User: The target is a bacterial MIP18 family-like domain-containing protein.

Target sequence: MEEKLMRALHEVLDPEYPVNVVDLGLVRGVAYDKGKARVRLTFTSLGCPCTEIIKEDIRNRLLQVEGVQEVEIEEVFEPWSAEDISPKGRLILLQLGVT

Starting minibinder: QQPPESIRALVDYHRRFLERFYERLLGRVNPGDPEAIRRIERQYRAFSEYLRERLEYFLRLNRLR

Model: All structures and binding effects here are computed predictions, not measurements.

User: In the first trial, does S6G make a better binder than the starting design?

Model: Yes, it is predicted to bind better, and it becomes the working design. Ser6, in the binder's first helix, rests against target Leu96, whereas glycine only grazes that residue and Gln95. Binder Leu10 shifts from target Tyr17 to Leu96, and binder Tyr13 gains target Leu13, so removing the side chain may let the helix settle differently.

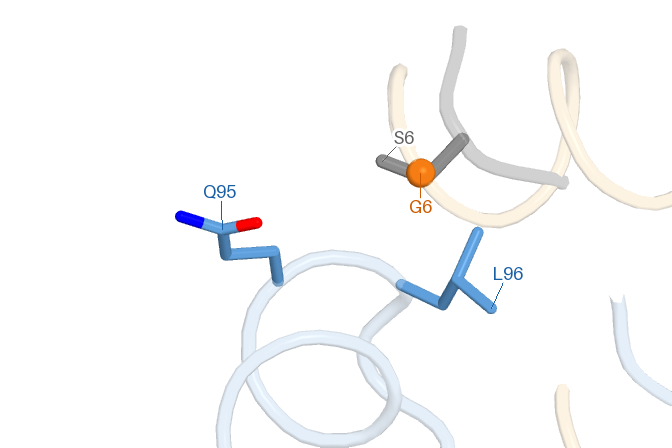
S6G beside target Gln95 and Leu96, with the old side chain gray, the new one orange and target residues blue. Each close-up shows one of several predicted models, with close polar atoms joined by dashes; the text goes by what most predictions agree on, which may be fewer bonds.

User: What is the expected effect of Y50H?

Model: It is expected to diminish binding, so Tyr50 stays in the binder's second helix. Histidine keeps the hydrogen bond to target Glu16 but trades packing against Cys50 for Cys48 and Pro49. Binder Leu10 also loses target Leu96, and either change could contribute.

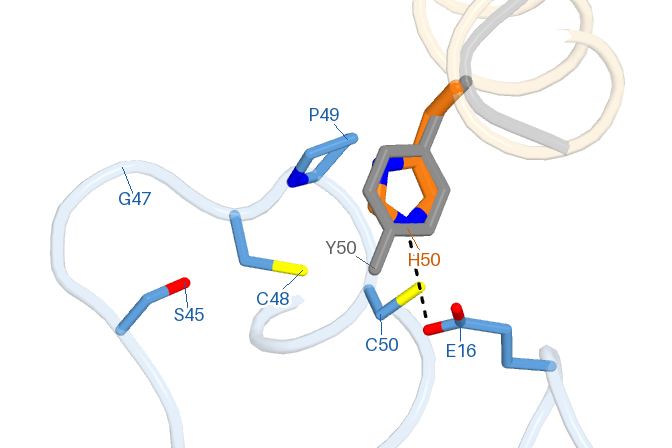
Y50H with target Glu16, Cys48, Pro49 and Cys50.

User: Is F17Y a favorable mutation?

Model: It is predicted to be neutral and is not kept. Either ring at this first-helix position lies against target Pro15 and Ile53. Tyrosine adds a hydrogen bond to target Asp57, which may only repay the cost of taking its hydroxyl out of water.

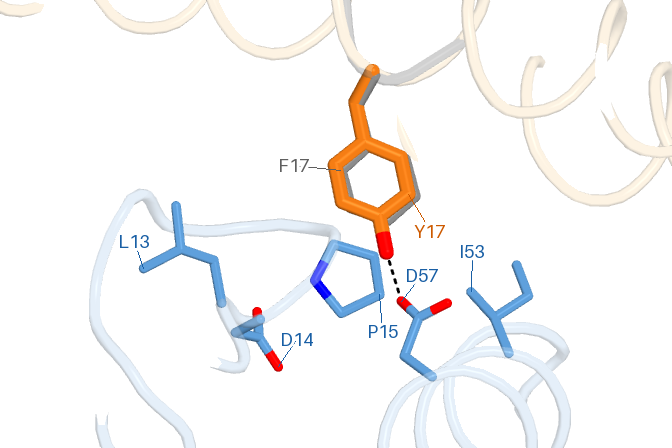
F17Y with target Pro15, Ile53 and Asp57.

User: What's the binding verdict on R28L?

Model: Unfavorable, with weaker predicted binding. Arg28 in the binder's first helix forms a salt bridge with target Glu56, which the shorter, uncharged leucine hardly reaches. Losing that pairing is a plausible cause, though packing also shifts elsewhere. The arginine stays.

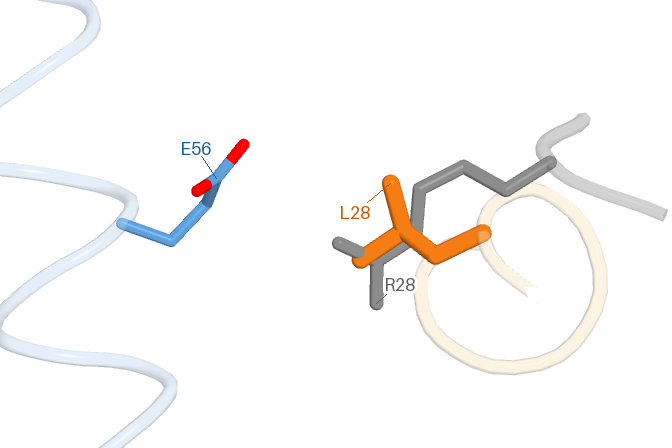
R28L beside target Glu56.

User: What happens to binding with F58H?

Model: It is predicted to rise, and the mutation joins the working design. Phe58 in the binder's second helix sits against target Tyr17 and Val98. Histidine preserves both contacts and hydrogen-bonds to that tyrosine, suggesting that the site suits a ring with a polar edge.

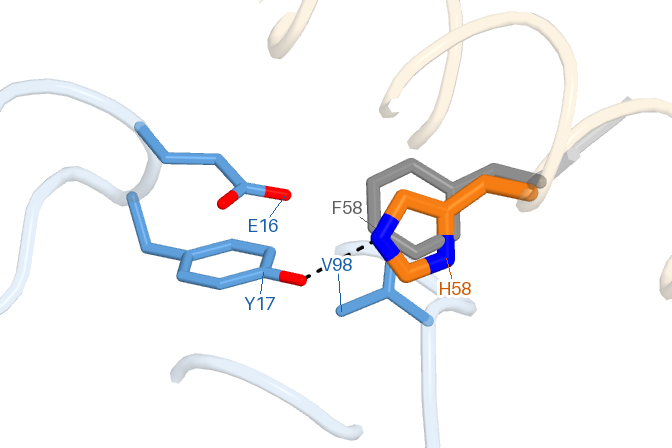
F58H with target Glu16, Tyr17 and Val98.

User: With binder His58 in place, does F17Y beat the working design?

Model: No, they are predicted to be on par. Tyrosine again keeps target Pro15 and Ile53 and adds the bond to Asp57 without apparent benefit, so the binder retains Phe17.

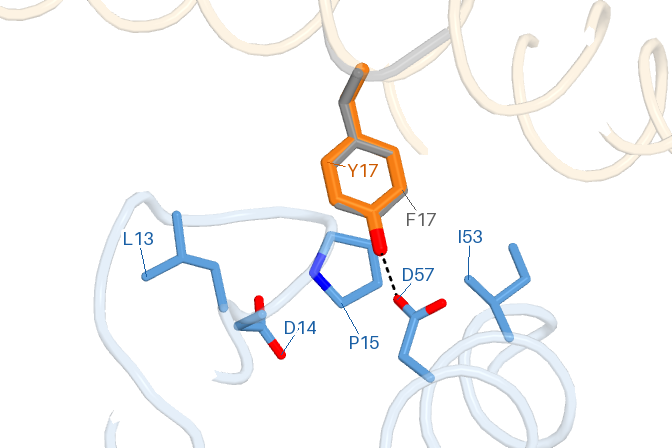
F17Y near target Pro15, Ile53 and Asp57.

User: And what effect should Y50H have now?

Model: Essentially none is expected, and it is left out. Histidine holds on to target Glu16, Cys48 and Pro49 while giving up Cys50. The contact between binder Leu10 and target Leu96, lost with this mutation earlier, is already absent, which might explain the different outcome.

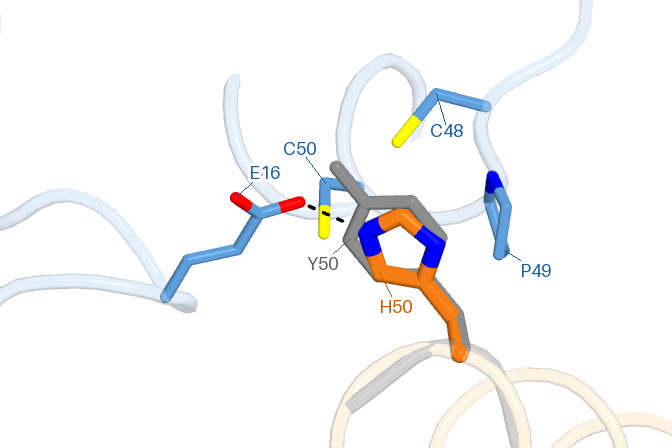
Y50H near target Glu16, Cys48, Pro49 and Cys50.

User: Is R24F/R54K favorable for binding?

Model: No, it is predicted to be strongly unfavorable and is dropped. In the first helix, binder Arg24 exchanges its salt bridge to target Asp57 for a phenyl ring against Glu52, Ile53 and Glu56, a largely acidic patch. In the second, lysine keeps Arg54's salt bridge to target Glu16 but loses the hydrogen bond to Tyr17. Binder Arg20 picks up target Asp57, evidently without making up the loss. Neither mutation can be blamed alone.

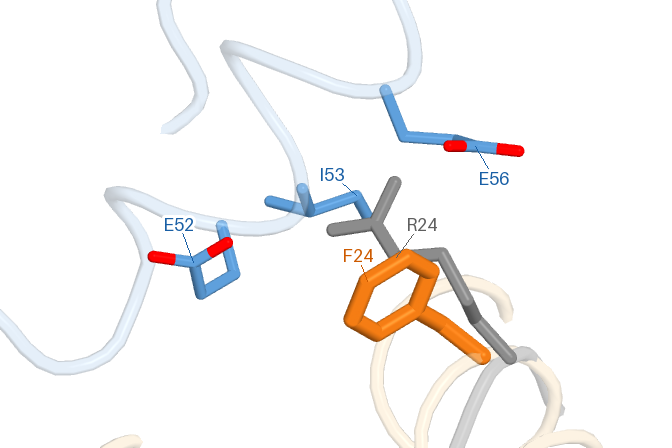
R24F with target Glu52, Ile53 and Glu56, the old binder laid onto the new pose.

User: What's the verdict on Y13W/L51H?

Model: Much weaker predicted binding, so both are discarded. Binder Tyr13, in the first helix, hydrogen-bonds to the backbone of target Asp14 and Tyr17 and lies against Glu16, Tyr17 and Pro18. Binder Leu51, in the second, touches target Glu16. The variant cannot be placed reliably, so its contacts are unknown. Bulkier tryptophan, lacking the hydroxyl, may fit this loop poorly, but the histidine could also matter.

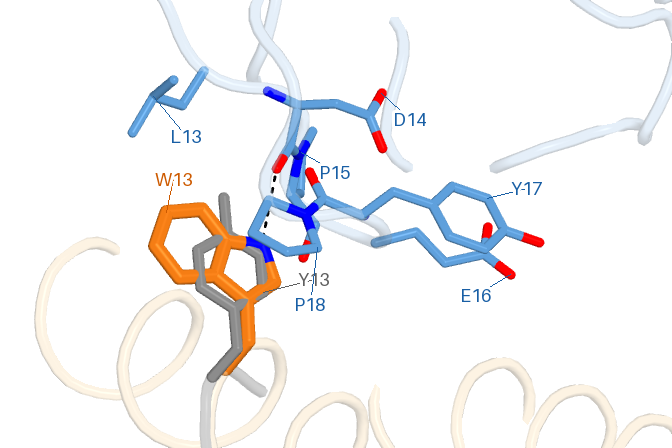
Y13W beside the target loop from Leu13 to Pro18.

User: What happens to binding in the N62G variant?

Model: It is expected to go down, so the binder keeps Asn62. This residue near the end of the second helix hydrogen-bonds to the backbone of target Gly97, while glycine merely brushes Val98 and Thr99. The lost bond may be responsible, and glycine could also loosen the helix.

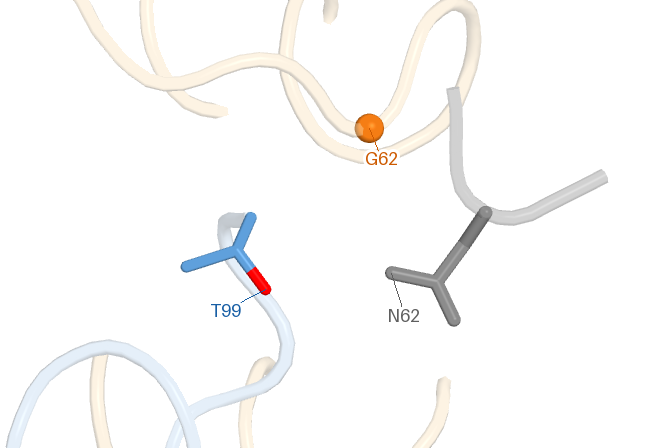
N62G near target Thr99, the old binder laid onto the new pose.

User: Is the H58D version better than the working design?

Model: No, it is predicted to be a far poorer binder, and His58 stays. Aspartate still hydrogen-bonds to target Tyr17 but loses the packing against it and Val98. Since phenylalanine also supplies that packing, the ring seems important. A negative charge near target Glu16 may add to the penalty.

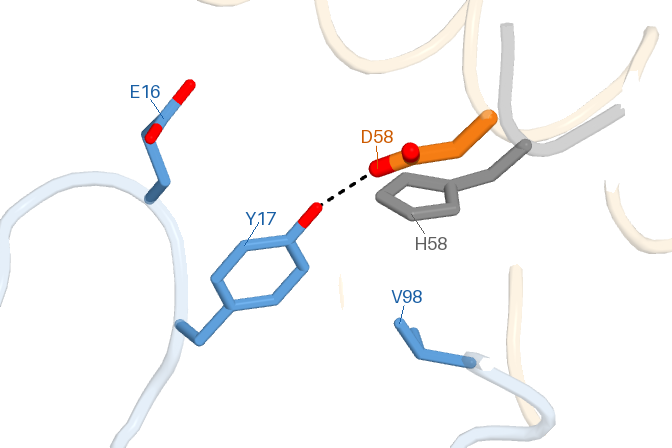
H58D with target Glu16, Tyr17 and Val98.

User: What effect is expected from L51V?

Model: It is expected to reduce binding and is not adopted. Binder Leu51 leans on target Glu16, while valine makes no lasting contact with the target. It is probably too short, and its branching near the backbone is also less suited to a helix.

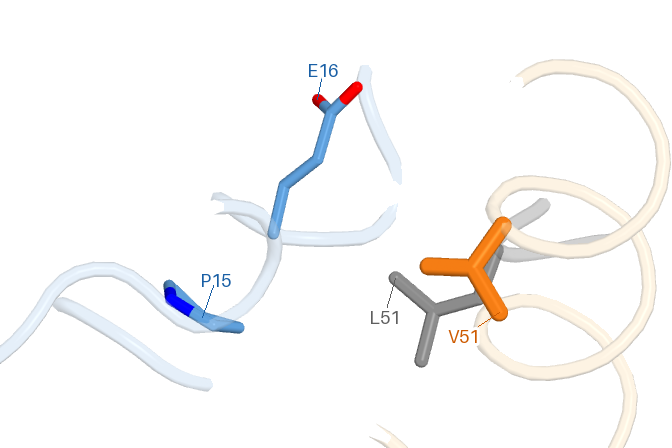
L51V beside target Pro15 and Glu16.

User: Is Q43R/F47L a favorable change?

Model: Yes, the prediction is favorable, and both second-helix mutations are carried forward. Binder Gln43 has no stable target partner, but arginine forms a salt bridge with target Glu56, which binder Arg28 gives up. Binder Phe47 touches target Pro15, Cys50 and Ile53, and leucine retains only Ile53. Binder Tyr50 also loses its hydrogen bond to target Glu16. The new charge pairing or an easier fit for leucine could explain the gain, but the trial does not separate them.

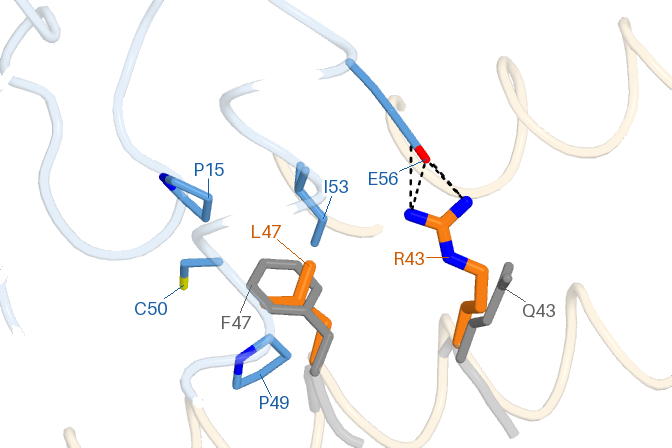
Q43R/F47L with target Pro15, Cys50, Ile53 and Glu56.

User: What's the binding verdict on I7L?

Model: No real change is predicted, so Ile7 remains in the binder's first helix. It only skims target Leu96 and Val98. With leucine, a hydrogen bond forms between the binder's backbone and that of target Leu96, and binder Leu10 also reaches that residue. These extra contacts bring no evident advantage.

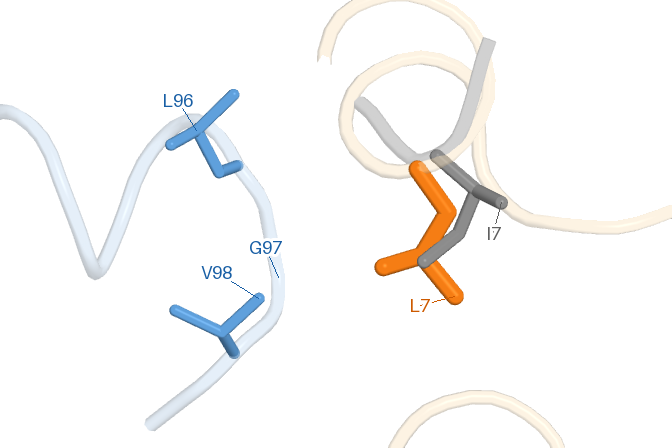
I7L with target Leu96, Gly97 and Val98.

User: What happens to binding with Q2P/Y50H/R54L?

Model: It is predicted to go up, and all three enter the working design. Binder position 2, in a loop, has no steady target contact before or after. Binder Tyr50 lies against target Cys48, Pro49 and Cys50, while histidine keeps Pro49 and both touches and hydrogen-bonds to Glu16. Binder Leu54 packs against target Glu16 and Tyr17, giving up arginine's salt bridge and hydrogen bond. Because Y50H alone does not help in earlier designs, histidine may work best with leucine beside it, though no single mutation can take the credit.

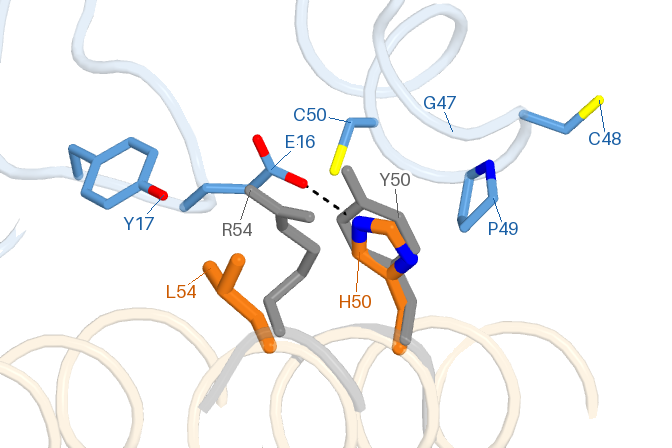
Y50H/R54L with target Glu16, Tyr17 and Gly47 through Cys50.

User: Does P34R make a better binder?

Model: No, predicted binding is about equal, and the binder keeps Pro34. Neither residue at this second-helix position engages the target steadily. Binder Tyr13 loses contact with target Leu13 at no apparent cost.

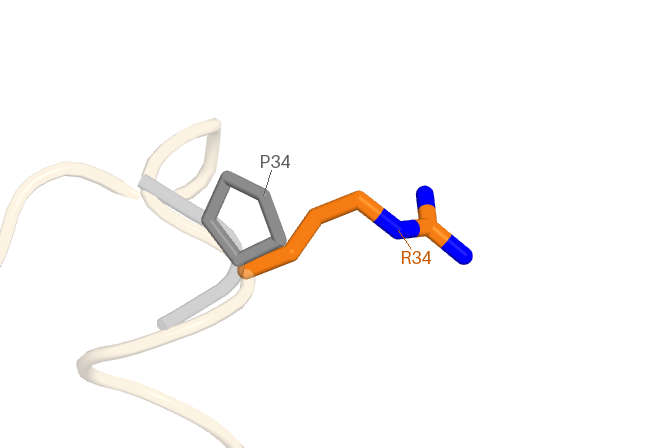
P34R, with no target residue close enough to be drawn.

User: What is the expected effect of L10N/Y13F/F17R?

Model: It is expected to diminish binding sharply, so none is kept. In the working design, binder Leu10 rests on target Tyr17, binder Tyr13 bonds to the target loop's backbone, and binder Phe17 covers target Pro15 and Ile53. No dependable pose emerges for the variant. Removing the hydroxyl and making nonpolar positions polar or charged could each hurt, but their shares are unknown.

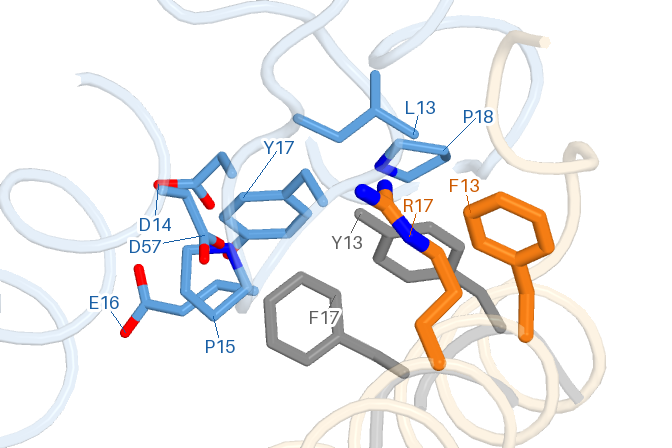
Y13F/F17R with target Leu13 through Pro18 and Asp57, the variant laid onto the earlier design's pose.

User: Is F17S favorable on its own?

Model: No, it is predicted to be highly unfavorable and is rejected. The pose is too uncertain to assign new contacts, but small, polar serine presumably cannot cover target Pro15 and Ile53. Together with the tolerance for tyrosine, this suggests that binder position 17 needs a large ring.

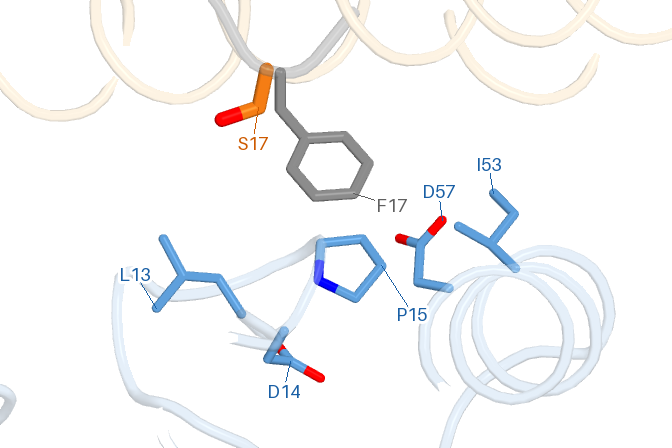
F17S with target Pro15, Ile53 and Asp57, the variant laid onto the earlier design's pose.

User: Which design is best overall?

Model: The design carrying Q2P/S6G/Q43R/F47L/Y50H/R54L/F58H is predicted to bind far better than the start, with a confidently modelled interface.

Final sequence: QPPPEGIRALVDYHRRFLERFYERLLGRVNPGDPEAIRRIERRYRALSEHLRELLEYHLRLNRLR

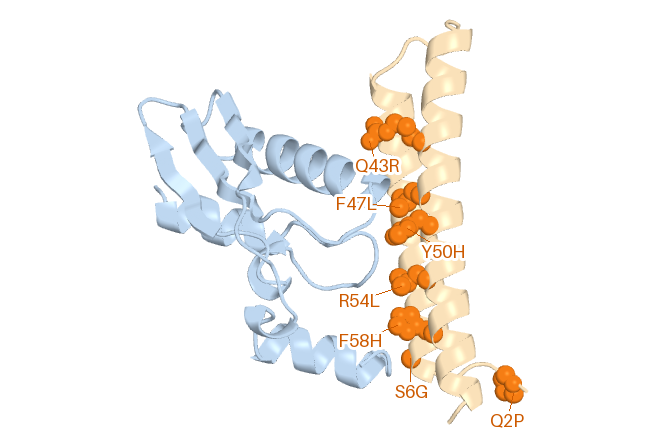
The final complex, with the target pale blue, the binder pale orange and side chains that differ from the start as orange spheres.

User: What does this target want from a binder?

Model: The predictions favor a close fit around the target loop from Leu13 to Pro18 and nearby Ile53. Binder Tyr13 hydrogen-bonds to that loop's backbone, as does binder His14. An aromatic ring at binder position 17 spans target Pro15 and Ile53, with binder Phe21 and Leu47 also against Ile53.

Around target Glu16 and Tyr17, they favor leucine's reach at binder position 51, His50 and Leu54 in combination, and a ring that can hydrogen-bond at 58. Binder Arg24 and Arg43 pair with target Asp57 and Glu56, while binder Arg28 ends up bonded to target Asn60. Near the target's C-terminus, glycine is preferred at binder position 6 and asparagine at 62.

The predictions argue against serine at binder position 17, leucine at 28, valine at 51, aspartate at 58 and glycine at 62. Replacing binder Tyr13 or Arg24 also looks risky, although that evidence comes only from combined mutations.